# Designing a minibinder against a Streptomyces amine oxidase

The target is an amine oxidase from an unclassified Streptomyces, possibly one domain of it.

Target sequence: MADLKATVTWTDVREALPREGVPVAAAITGRYPAGSEDGDAAPGEEFWLVATMYFTPRHFDNGEVTRDCFVDSDGVIRFPCTPGSDGGVTHWAELPTLPGTRTHFLGGEEVGPALRNAWRTASDT

Starting binder sequence: SRRKTLENALETVEDLAAKLAQGEMSQDMVKFPAQKVLNAMEKNGIDVSEFKAENSGPFPSDEELLEFLRRLIELIERELQ

The predicted pose of the binder on its target:
Amino acid sequence: MADLKATVTWTDVREALPREGVPVAAAITGRYPAGSEDGDAAPGEEFWLVATMYFTPRHFDNGEVTRDCFVDSDGVIRFPCTPGSDGGVTHWAELPTLPGTRTHFLGGEEVGPALRNAWRTASDT
Amino acid sequence: SRRKTLENALETVEDLAAKLAQGEMSQDMVKFPAQKVLNAMEKNGIDVSEFKAENSGPFPSDEELLEFLRRLIELIERELQ
Repeated sequence: MADLKATVTWTDVREALPREGVPVAAAITGRYPAGSEDGDAAPGEEFWLVATMYFTPRHFDNGEVTRDCFVDSDGVIRFPCTPGSDGGVTHWAELPTLPGTRTHFLGGEEVGPALRNAWRTASDT
Repeated sequence: SRRKTLENALETVEDLAAKLAQGEMSQDMVKFPAQKVLNAMEKNGIDVSEFKAENSGPFPSDEELLEFLRRLIELIERELQ
């Protein structure tokens, strides 16, 4: 057998942006909203997390186009982080393709055979 | 403005159709922006009810989704004339 294995390489957004439209792992930094609590808003806790996003030079929403941004499945927009940014996408990494395929998406009648092939390969290991 | 919205929508759908035809986007990546375009057209008084119904269901193939996008382009072009 062969397990499908891949090396993950994180790319700094300042050095290169991913191909548009391909889902990637995006490393996202920012701060949670500060609570409206007792008398003073301490800055919210910093976070750095991974989520799936895609990069696009053109994002249409409500008649407006936002350029050169990352977008997630909920339509949340984040920008490539630069020094001095309050948050955004710091790095990205390519996701593996679907098991036994060369694509990140299959639809329609191709799904069943591709899944059966992937499950057969896995059971052989 | 309505015209700016439709011009932006046209460029967006043309770009989606080209990328789908080249195998560079998945159907899910196409249908989400397409929904945003349809919503914006509806807010501008354009009857897109049939397009919205089609986009809410599955497309059996990329070819059928591509034909849907071409029909949408034709509608936007008519509204811009």

All structures and outcomes here are model predictions, not experimental measurements.

## N8Y+A9M

In silico, the affinity of N8Y+A9M falls far below that of the starting design. Both changes sit in the binder's first helix. N8 lies against target F60 and V65 and hydrogen-bonds to the backbone of target G63, while A9 also touches F60. The variant has no reliable modelled pose, so its contacts are unknown. Larger side chains may crowd this close approach, and tyrosine is unlikely to reproduce asparagine's short-reach hydrogen bond.

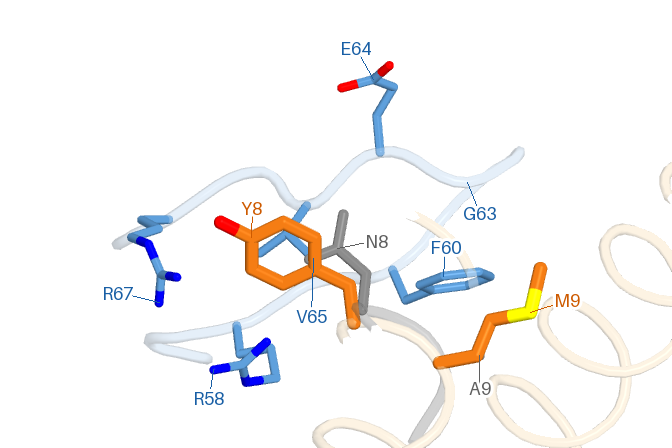
N8Y+A9M laid onto the earlier pose near target F60, G63 and V65, with old side chains gray, new ones orange and target residues blue. Dashes in these pictures mark polar contacts in a single prediction; the text goes by what most predictions agree on, which may be fewer bonds.

## P33K+K36Y

Following P33K+K36Y, the target is predicted to be bound better than by the starting design. In the binder's second helix, P33 makes no lasting contact, whereas K33 forms a salt bridge with target E20 and hydrogen-bonds to T56 and the R58 backbone. Y36 gives up lysine's salt bridge to target D61 but lies across H59, F60 and D61. Binder M29 also gains contact with target Y54.

Lysine's positive tip suits the acid and nearby oxygen atoms, and tyrosine offers a broad face to aromatic neighbors. Either change could drive the gain, and both are carried forward.

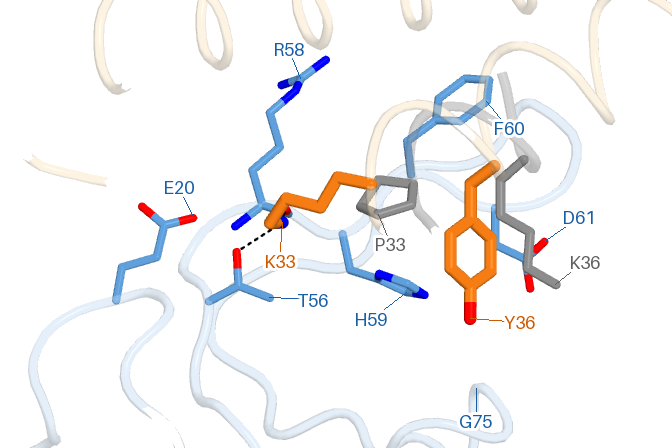
P33K+K36Y with target E20, T56, R58, H59, F60 and D61.

## M25R+K33L

In simulations of the complex, M25R+K33L binds far less favorably than the best design so far. Binder M25, in the loop between the first two helices, rests against target E20, the salt-bridge partner of binder K33. No dependable pose emerges for the variant. Leucine can make none of K33's polar bonds, which probably hurts, although the arginine may contribute too.

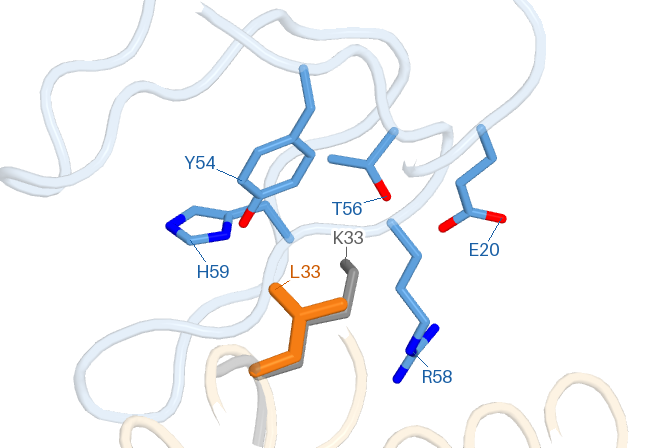
K33L laid onto the earlier pose near target E20, T56 and R58.

## N8H+E11K

Predicted affinity for the target after N8H+E11K is sharply reduced. The variant cannot be placed with confidence, so only the old contacts offer clues. Binder E11 forms a salt bridge with target R58, and lysine would turn that attraction into repulsion. Histidine, like tyrosine earlier, may be too bulky for N8's place beside target F60, G63 and V65.

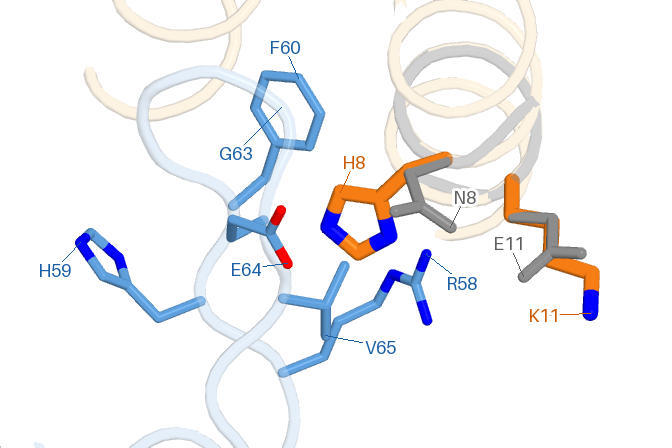
N8H+E11K laid onto the earlier pose near target R58, F60, G63 and V65.

## A9I+A40L

Grafting A9I+A40L onto the best design so far greatly loosens its predicted grip on the target. The two binder alanines, one on each of the first two helices, both touch target F60. Their replacements leave the model without a trustworthy pose. A hydrophobic contact does not always welcome a larger hydrophobic residue: the small methyl groups probably leave room for the target's ring.

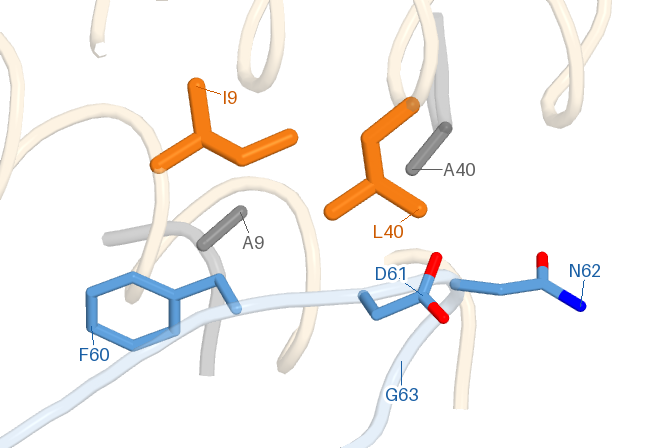
A9I+A40L around target F60, D61, N62 and G63.

## M25N+Y36H

Modelled binding deteriorates after M25N+Y36H. In the binder's loop, N25 only grazes target E20, against which methionine rested. H36 keeps contact with target F60 but loses tyrosine's contacts with H59 and D61. Both replacements are smaller and cover less of the target, a plausible reason for the decline.

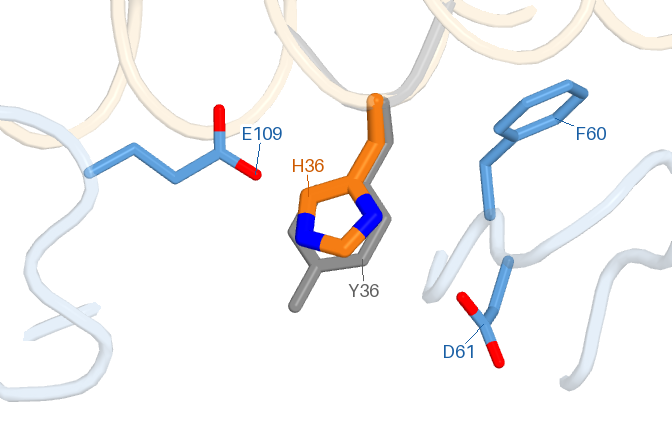
Y36H near target F60 and D61, with the old binder laid onto the new pose.

## D28N+N39D

In silico, the affinity of D28N+N39D improves over the best design so far. Both positions are in the binder's second helix. D28 has no persistent contact, while N28 settles against target F105. Position 39 makes no stable contact as either residue.

The pair moves a negative charge along the helix without altering net charge. A neutral amide may sit more comfortably beside a phenyl ring, but an indirect effect of D39 cannot be excluded. Both changes are kept.

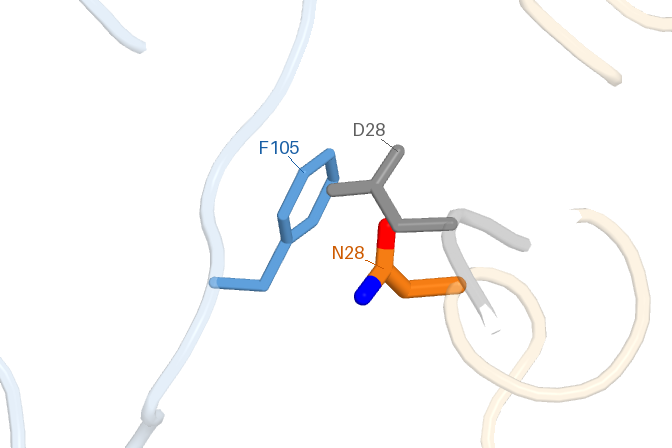
D28N beside target F105.

## K33M+Y36E

Following K33M+Y36E, the target is expected to be bound far worse than by the best design so far. Binder M33 touches target F60 but loses lysine's bonds to E20, T56 and R58. Binder E36 still touches F60 and finds a salt bridge with target R116, yet it brings a negative charge close to D61.

Binder N28 and F32 also lose their respective contacts with target F105 and Y54. The new salt bridge apparently cannot offset the repulsion and lost contacts.

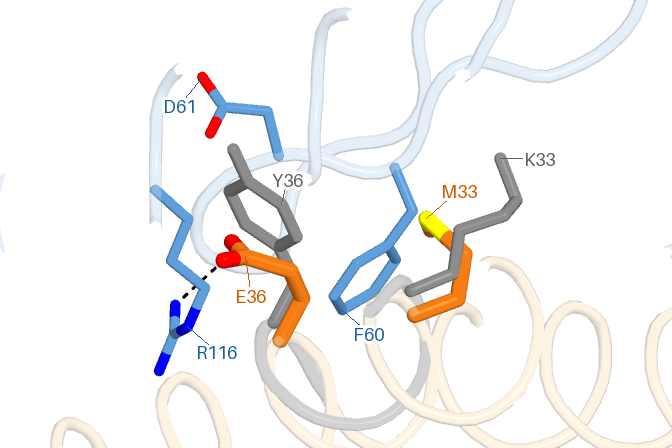
K33M+Y36E near target F60, D61 and R116, with the old binder laid onto the new pose.

## A9F+E11L

In simulations, A9F+E11L binds much less favorably than the best design so far. Its pose is too uncertain to interpret. Phenylalanine puts a large ring where binder A9 meets target F60, and leucine cannot keep binder E11's salt bridge to target R58. The result again fits a shortage of space at position 9, though the lost charge may matter as well.

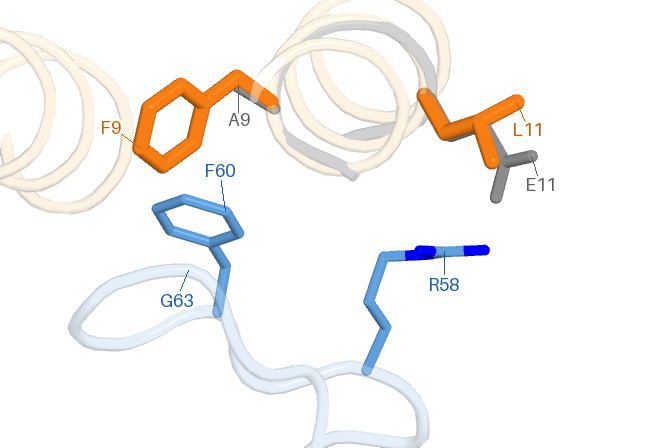
A9F+E11L laid onto the earlier pose near target R58, F60 and G63.

## N28W+F32M

Computed affinity after N28W+F32M is essentially unchanged. Binder W28 contacts target P23 in place of F105, and binder M32 lies against target Y54 as phenylalanine did. This stretch of the second helix seems tolerant of different side chains, although opposing effects could be cancelling. Neither change is kept.

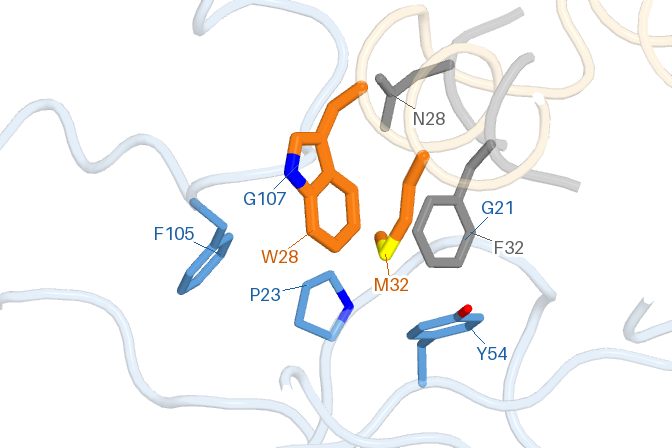
N28W+F32M near target P23, Y54 and F105.

## S26P+F32I

Grafting S26P+F32I onto the best design so far improves its predicted grip. Binder position 26, in the loop before the second helix, has no sustained target contact as serine or proline. Binder I32 only brushes target Y54, against which phenylalanine packed.

The contacts do not explain the gain. Proline restricts backbone motion and might hold the loop in a useful shape, but that is conjecture. Both changes are carried forward.

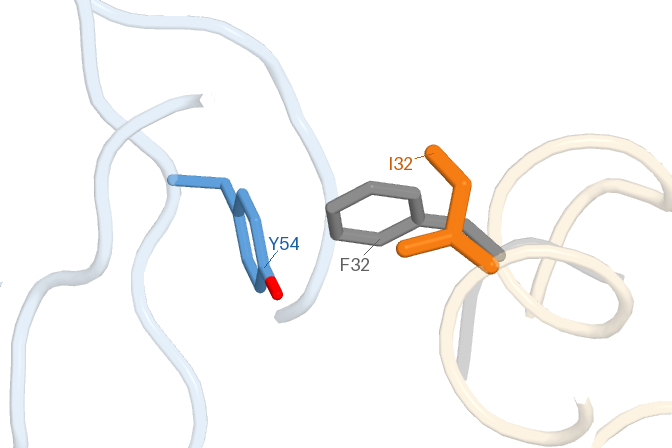
F32I beside target Y54.

## Y36R+A40V

Predicted binding deteriorates greatly after Y36R+A40V. Binder R36 touches target H59 but loses tyrosine's contacts with F60 and D61. Binder V40 meets target F60 and N62, just as alanine does in the best design so far, and binder D15 gains contact with target R58.

Losing the tyrosine ring probably costs packing. Valine's branched side chain may also fit less well, although its contacts show no clear penalty.

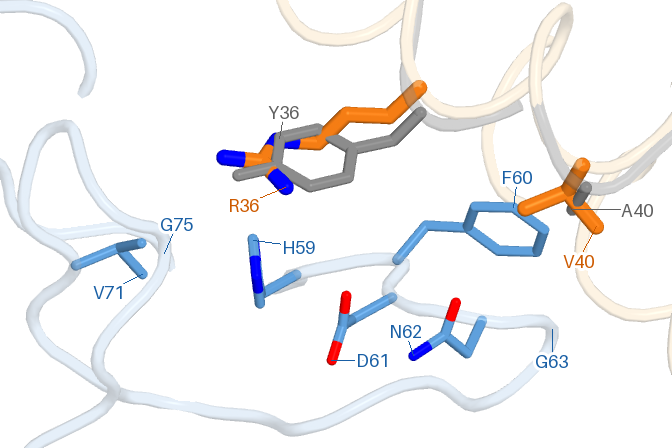
Y36R+A40V near target H59, F60, D61 and N62.

## A9Y+M29F

In silico, the affinity of A9Y+M29F drops steeply relative to the best design so far. Binder A9 touches target F60, and the flexible M29 rests on target G21 and Y54. With rigid rings at both positions, no convincing pose is found. Every enlargement tried at position 9 shares this outcome, which suggests crowding, but each comes with a second change. The effect of F29 itself remains unknown.

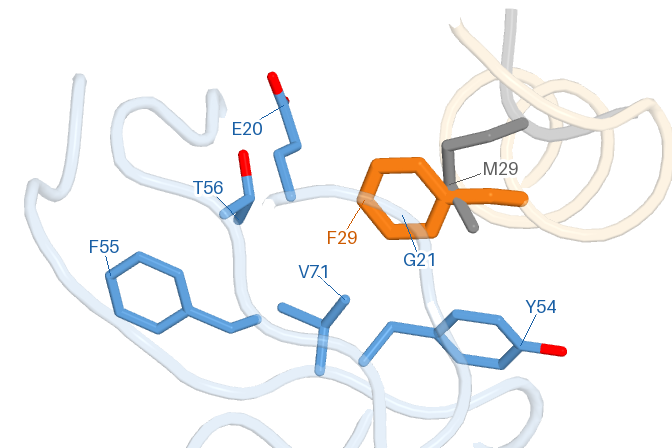
M29F near target E20, G21 and Y54.

## N28D+Y36R

Following N28D+Y36R, the target is predicted to be bound worse than by the best design so far. Binder D28 still touches target F105, so that contact does not strictly need a neutral residue. This time binder R36 contacts target H59 and F60 and forms a salt bridge with D61.

As with the starting lysine, a salt bridge from position 36 accompanies weaker predicted binding than tyrosine does. Ring packing may be worth more here, though the restored charge at position 28 could share the blame.

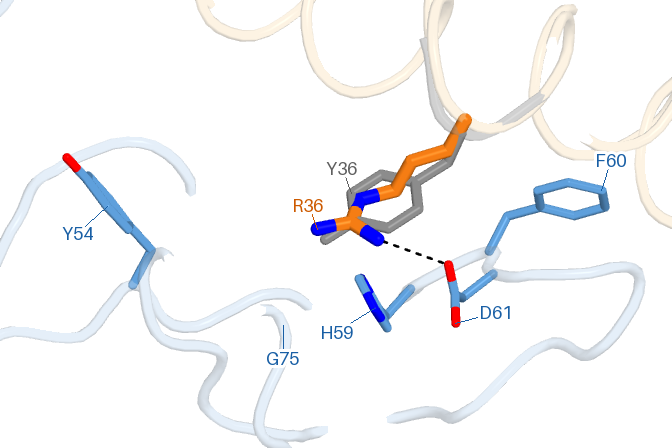
Y36R near target H59, F60 and D61.

## K19H+K33M

In simulations, K19H+K33M binds far less favorably than the best design so far. In the binder's first helix, H19 still touches target E20, but a hydrogen bond replaces lysine's salt bridge. Binder M33 lies against target Y54 and gives up the bonds to E20, T56 and R58. Binder M29 gains contact with target P23, while binder N28 leaves target F105.

E20 thus loses both lysine partners, and the added nonpolar contacts seem a poor substitute.

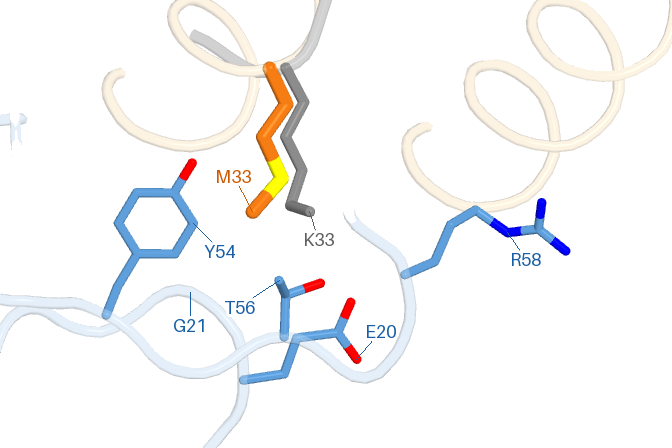
K33M near target E20, Y54, T56 and R58.

## Y36H+V37Y

Predicted affinity after Y36H+V37Y is greatly reduced. Binder Y36 spans target H59, F60 and D61, and its neighbor V37 also touches F60. The model cannot settle on a reliable pose for the variant. H36 still allows a pose when paired with N25, so the bulky Y37 is the likelier source of disruption, perhaps by crowding F60.

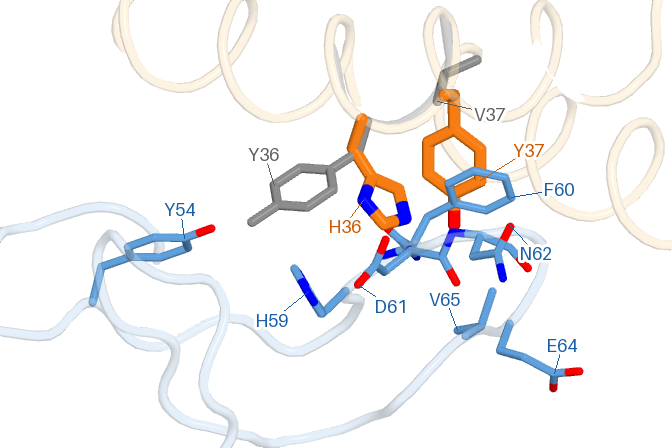
Y36H+V37Y laid onto the earlier pose near target H59, F60 and D61.

## I32G+K33R

Grafting I32G+K33R onto the best design so far loosens its modelled grip. Binder G32 loses isoleucine's faint contact with target Y54. Binder R33 packs against target E20 and retains both that salt bridge and the hydrogen bond to T56, but loses the bond to the R58 backbone.

The decline is milder than in variants with a nonpolar residue at position 33, consistent with a need for positive charge there. Glycine also tends to destabilize helices, so arginine may not be responsible.

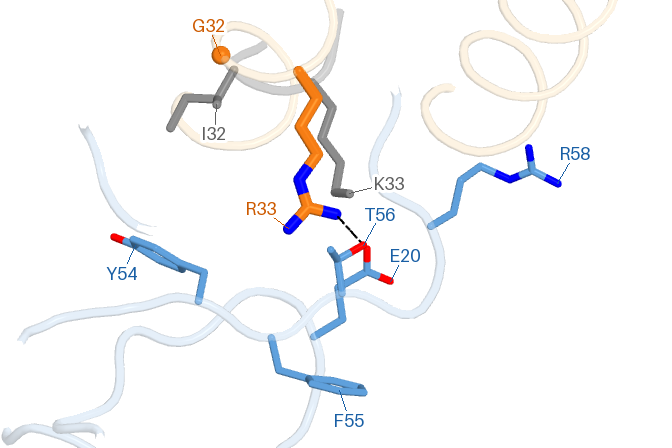
I32G+K33R near target E20, Y54, T56 and R58.

## The best design and what the target favors

The best design overall carries S26P+D28N+F32I+P33K+K36Y+N39D. It is predicted to bind far better than the starting design, with a confidently modelled interface.

Final binder sequence: SRRKTLENALETVEDLAAKLAQGEMPQNMVKIKAQYVLDAMEKNGIDVSEFKAENSGPFPSDEELLEFLRRLIELIERELQ

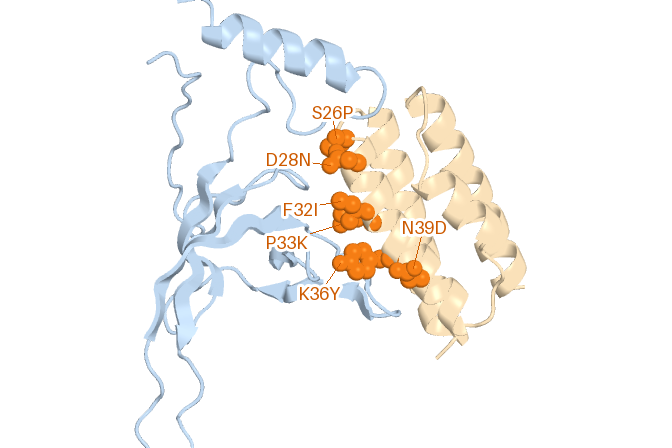
The final complex, with the target pale blue, the binder pale orange and side chains that differ from the start as orange spheres.

Because changes come in pairs, preferences at single positions are inferences. Around target F60, the predictions favor compact binder residues: A9, V37 and A40, accompanied by T12. They also favor N8 for its hydrogen bond to the target's G63 backbone, and Y36 for covering target H59, F60 and D61.

On the polar side, they favor binder K33, which links target E20, T56 and the R58 backbone, together with K19 facing E20 and E11 facing R58. Binder M25 and M29 add packing near target E20, G21 and Y54. Positions 28 and 32 appear more tolerant, and P26 and D39 are retained without a direct role in contact.

The predictions argue against added bulk at binder positions 8, 9, 37 and 40, against nonpolar residues at 33, and against removing the acid at 11. They also disfavor trading the tyrosine at 36 for histidine or a charged side chain, even one that makes a salt bridge.